Client: The target is a chorismate mutase from Selenomonadaceae, possibly one domain of it: MQGIRGAITVENDTKEEIIVAVQKMLKSILSENDITSEDIGAAIFSATDDIKSAFPAFAARQLPGWNLVPLFDAQQLDIENSIRKCIRVLLLVNTDKTQKEIKHIYLGRAATLRPDIH

The starting design is a 66-residue minibinder: SSMMMDLTEEEAEEAMKIFQQAMEMMEEMLEEEGDEMSDEEIEDIEQFMEDIAMFMMELEEQLENS

Predicted structure:
């Protein structure tokens, strides 16, 4: 089992933008790592405290095939220099890939976390 | 935290196992790849670990009071 990390930002705290952003992030993780929702043991989300209009797990639940995936929403501590309006995920995935073969996905303003993998 | 207060005892125990596994995976990432990571990514992983650790404390309190 491997951990796959993802992050994405929104520009506005709206339900629609949060749903689109979370779903884009999750679809990118699945496609870049050649996995399906059936391979996912759990998804743990964290969102900054300036995101209040929807839970990230609610966005994930709407995706086809995600109805059986255990979903958890944690709240990120607000620190002064953190990326604002940011949603993060850790996927626990059943895969034969090694840790070095895993592709972590950083989108929007979160791309600054790993500038070397873009 | 407030969002997981609806868990059954069995669901809380399963969530705890998932979170413990997540913590171990992130610790291993830092040990094996930390020297190749930017300071920003290290801080991001450590922050996510703290978010999960806080959630685990809330689940432990729930399990102790059940």

Where does it sit?

Consultant: Two binder helices lie across the target's strands, covering hydrophobic I44, F72 and L90 and, nearby, positively charged R5 and R88. All structures and binding effects here are computed predictions, with no experimental measurements behind them.

Client: Does the first trial, D44→P + F48→W on the binder, weaken or strengthen binding?

Consultant: It weakens predicted binding, leaving no reliable pose. In helix 2, D44 forms salt bridges with target R5 and R88, while F48 rests on target I44, S46, V89 and L90. Proline removes the charge and may distort the helix; tryptophan may be too bulky.

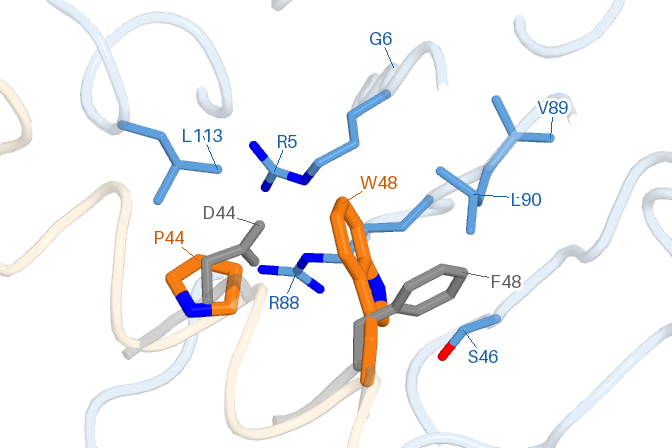
D44→P + F48→W overlaid on the earlier pose near target R5, R88 and L90, with old side chains gray, new ones orange and target residues blue. Here and below, any dashes link polar atoms that lie close in one sampled model; only those that persist from model to model count as bonds in the text.

Client: Does F48→L + I52→R tend to improve or spoil binding?

Consultant: It spoils predicted binding badly, and the placement becomes uncertain. Both original residues touch target I44. Leucine may fill the space poorly, and arginine brings charge to a hydrophobic contact.

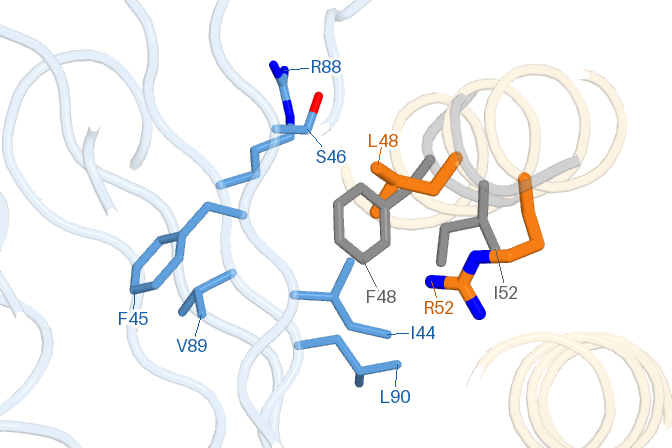
F48→L + I52→R overlaid on the earlier pose near target I44 and L90.

Client: After E33→Q + Q47→N + F48→M + D51→E, does it bind more or less avidly?

Consultant: Less avidly, the prediction suggests, with no dependable pose. D51 hydrogen-bonds to target S46 and the L77 backbone, a fit that longer glutamate might upset. But four simultaneous substitutions obscure the cause.

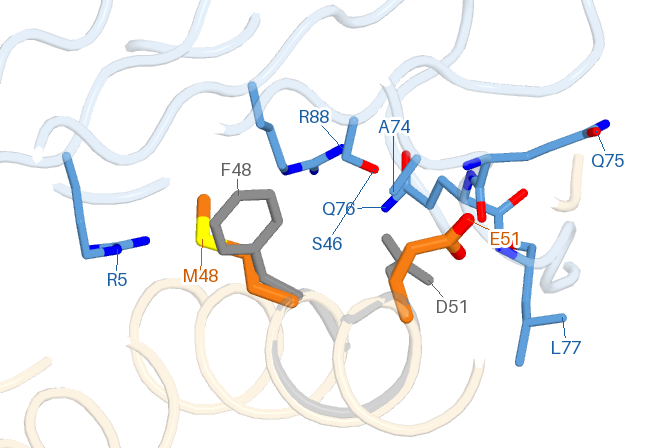
F48→M + D51→E overlaid on the earlier pose near target S46, Q76 and L77.

Client: Does Q21→M + A22→V weaken or strengthen binding?

Consultant: It weakens it in the model, and no trustworthy pose emerges. In helix 1, Q21 grazes target M1 and L92, and A22 grazes target I44, L90 and L92. Branched valine may crowd that spot.

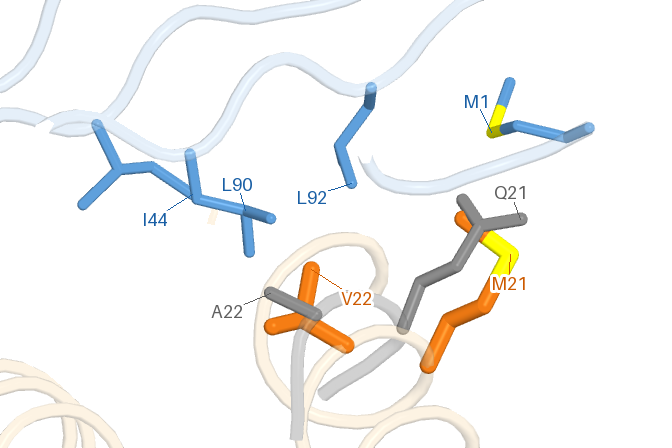
Q21→M + A22→V near target M1, I44, L90 and L92.

Client: Does M25→H + I45→Q improve or spoil things?

Consultant: It tends to spoil predicted binding, leaving the pose unresolved. M25 lies against target M1, Q2 and L92, and I45 against target R5. Both replacements are more polar, probably sacrificing hydrophobic packing.

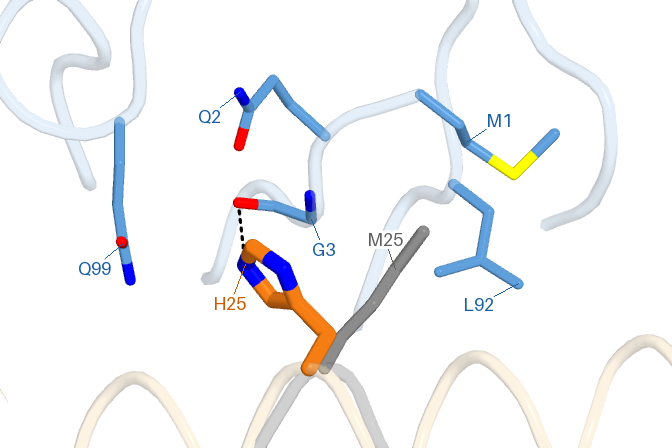
M25→H near target M1, Q2 and L92.

Client: With M4→I + E41→Q, is binding more or less avid?

Consultant: Apparently neither; predicted binding looks unchanged, so the start remains the current lead. In the opening loop, I4 loses methionine's contact with target F72. Q41 gives up salt bridges to target R5 and R114 but hydrogen-bonds to the target's L113 backbone, perhaps compensating.

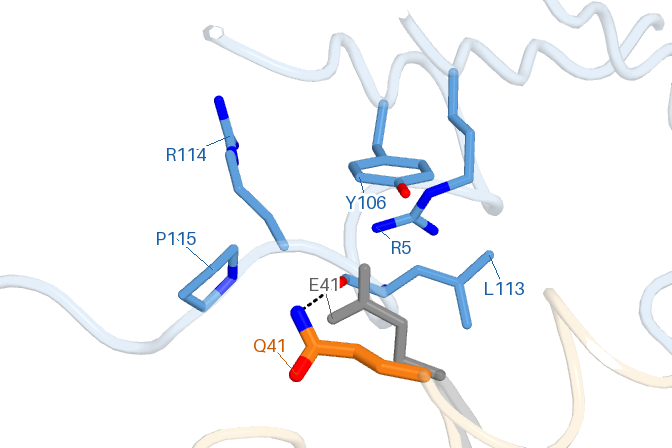
E41→Q near target R5, L113 and R114.

Client: Does E43→Q + D44→E + F48→M + F55→M weaken or strengthen binding?

Consultant: It strengthens predicted binding, and all four carry into the current lead. E44 keeps the salt bridge to target R88 but loses the one to R5. Flexible M48 settles against target S46, R88 and V89, M55 keeps the contact with target A74, and position 43 has no stable contact either way. These contacts don't clearly explain the gain. F48→M also appears in an earlier, weaker combination, so context seems to matter.

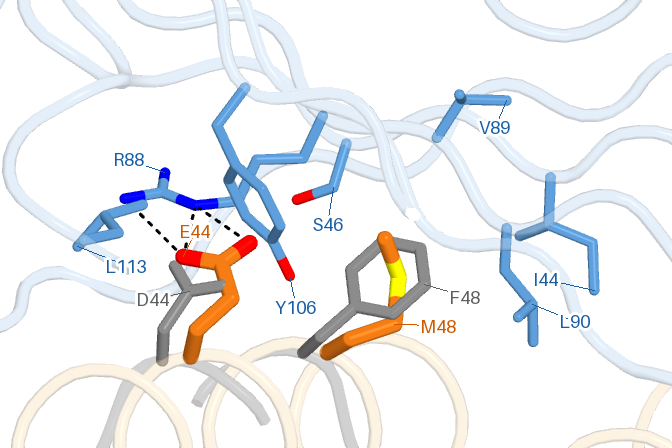
D44→E + F48→M near target S46, R88 and V89.

Client: Does M25→I + E28→R improve or spoil binding?

Consultant: It greatly improves predicted binding, and both join the current lead. I25 keeps the contacts with target M1 and Q2, though not L92. Where E28 only brushes target Q99, R28 hydrogen-bonds to Q99, Q2 and the M1 backbone. Arginine's reach and hydrogen-bond donors suit that polar edge, but this trial cannot divide the credit.

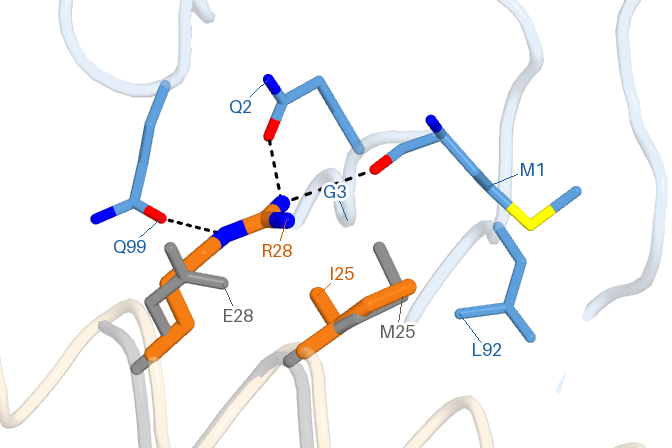
M25→I + E28→R near target M1, Q2 and Q99.

Client: After M29→E + M54→K, does it bind more or less avidly?

Consultant: Neither, by the prediction, so the current lead stays. E29 trades methionine's packing against target G3 and R5 for a salt bridge to R5, plausibly an even exchange. Position 54 only skims target L77 either way.

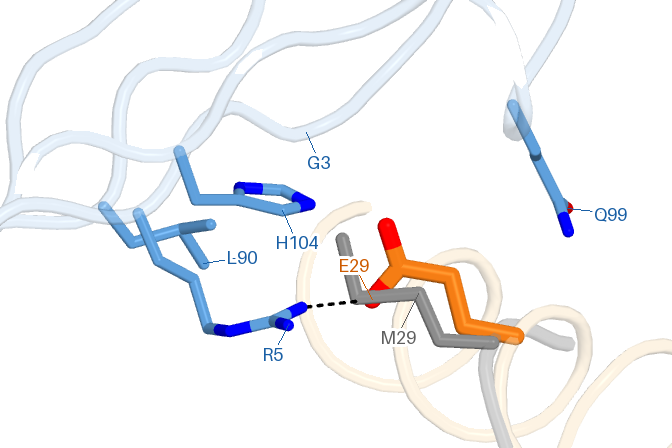
M29→E near target G3, R5 and Q99.

Client: Does M3→F + F19→I weaken or strengthen binding?

Consultant: It weakens modelled binding. F19 spans target I44 and F72, whereas smaller isoleucine reaches only F72, and binder I18 also loses target A42. Poorer coverage of this hydrophobic patch may be responsible, though F3 also loses methionine's faint contact with target D73.

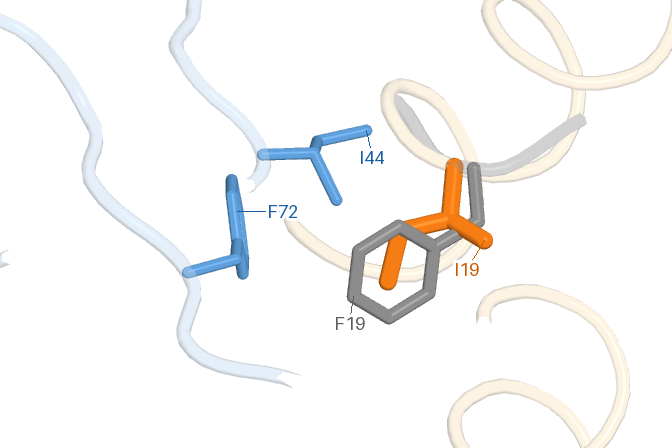
F19→I near target I44 and F72.

Client: Does M3→Q + M4→F improve or spoil binding?

Consultant: It tends to improve predicted binding, and the current lead takes both. Q3 turns that faint contact into a hydrogen bond with the target's D73 backbone. M4 has no stable contact by this stage, but F4 rests against target F72, as binder M55 now does. Together they probably anchor the opening loop.

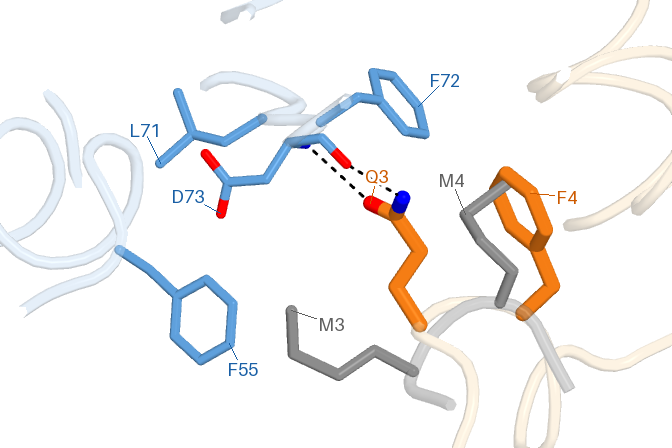
M3→Q + M4→F near target F72 and D73.

Client: With R28→L + E50→H, is binding more or less avid?

Consultant: Predicted binding looks unchanged, and neither is kept. Leucine loses all of arginine's hydrogen bonds, while H50 sits more firmly against target L77 than glutamate does. Either that compensates, or R28's bonds matter less than they appear to.

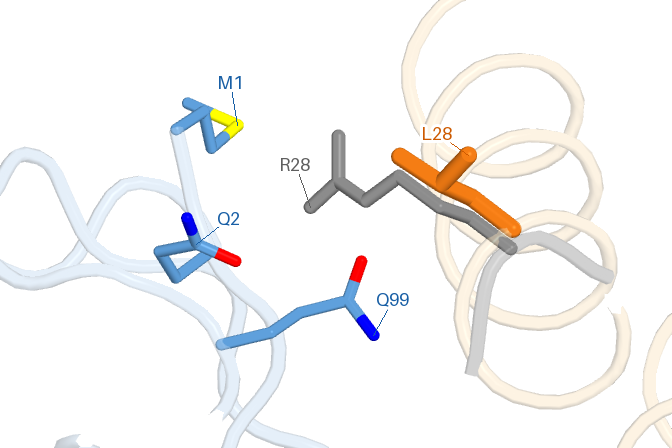
R28→L near target M1, Q2 and Q99.

Client: Does A15→L + E33→P + E36→K + S38→D weaken or strengthen binding?

Consultant: It sharply weakens predicted binding. P33 loses glutamate's contacts with target Q99 and K100 and may disrupt helix 1. L15 still touches target F72, but binder I18 loses target A42 and P70. K36 makes little contact, and D38 gains a backbone hydrogen bond with target L113. Proline is a suspect, though untested alone.

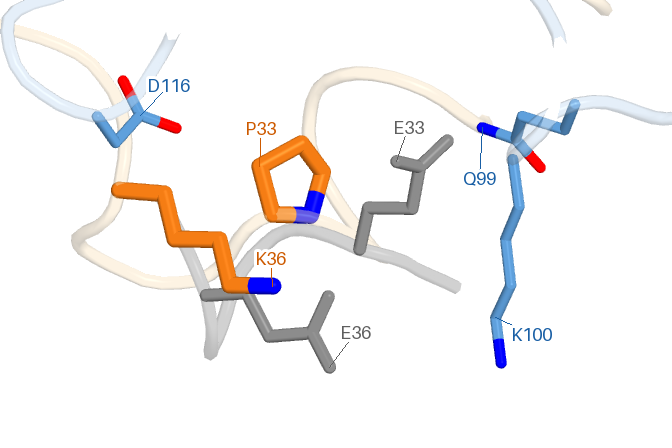
E33→P + E36→K near target Q99, K100 and D116.

Client: Does A22→S + E36→D improve or spoil binding?

Consultant: It seems to do neither in the model, so the current lead stands. Serine loosens alanine's contact with target L92, and D36 loses a marginal one with target K100. Serine's small size may explain why it is tolerated.

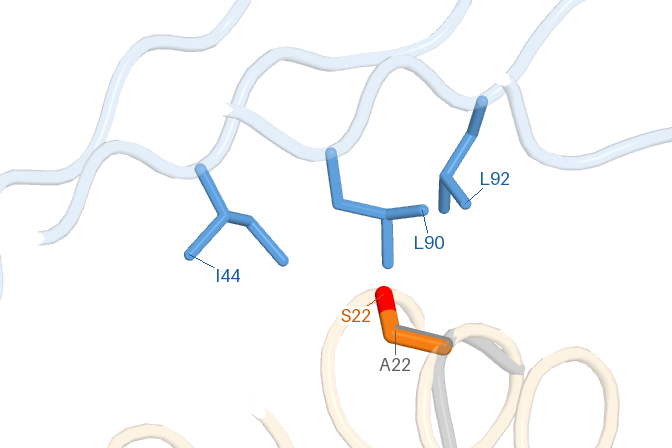
A22→S near target I44, L90 and L92.

Client: After Q3→I + S38→L, does it bind more or less avidly?

Consultant: Less avidly, as computed. Isoleucine's side chain cannot hydrogen-bond to the target's D73 backbone, and binder F4 and M55 both lose target F72. L38 gains a contact with target P115, apparently too little to compensate.

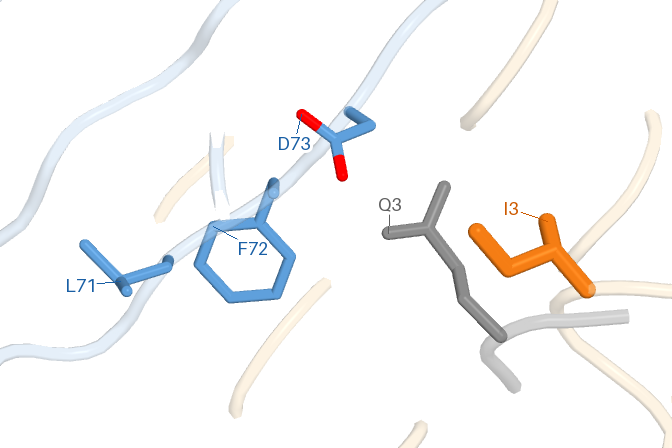
Q3→I near target F72 and D73.

Client: Does E41→R + M48→L weaken or strengthen binding?

Consultant: It greatly weakens predicted binding, leaving no credible pose. E41 pairs with target R5 and R114, so arginine probably meets repulsion that neutral glutamine avoids. Leucine may also fit worse than methionine against target S46, R88, V89 and L90.

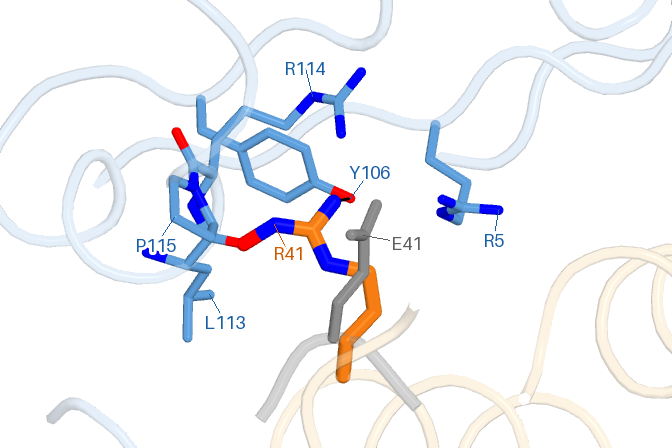
E41→R near target R5 and R114.

Client: Which design comes out best overall?

Consultant: The one carrying M3→Q + M4→F + M25→I + E28→R + E43→Q + D44→E + F48→M + F55→M, predicted to bind far better than the start, with a confidently modelled interface: SSQFMDLTEEEAEEAMKIFQQAMEIMERMLEEEGDEMSDEEIQEIEQMMEDIAMMMMELEEQLENS

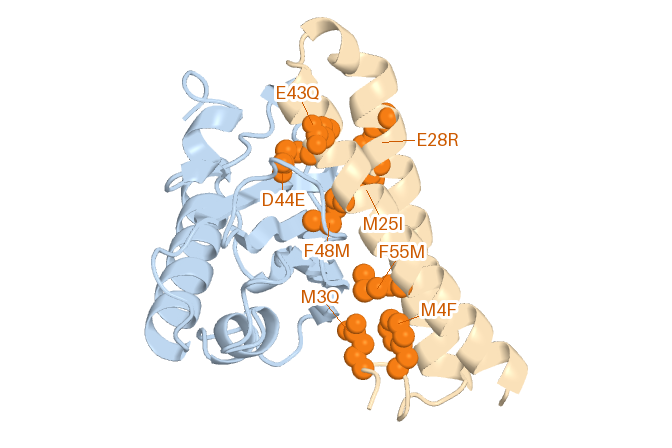
The final complex, with the target pale blue, the binder pale orange and side chains that differ from the start as orange spheres.

Client: What does this target want from a binder?

Consultant: The predictions favor hydrophobic coverage of target F72, I44 and L90, supplied by binder F4, I18, F19, M26, M48, I52 and M55. They favor a small residue at binder position 22 and a hydrophobic one at 25. At the edges, binder Q3 and D51 hydrogen-bond to the target backbone, and E33 to target Q99; R28 adds more bonds but appears replaceable. Facing the target's arginines, acidic residues suit binder positions 41 and 44, though glutamine is tolerated at 41.

Since substitutions come in groups, the warnings are inferences: avoid prolines in the helices, positive charge at binder 41 or 52, a smaller side chain at 19, and leucine or tryptophan at 48.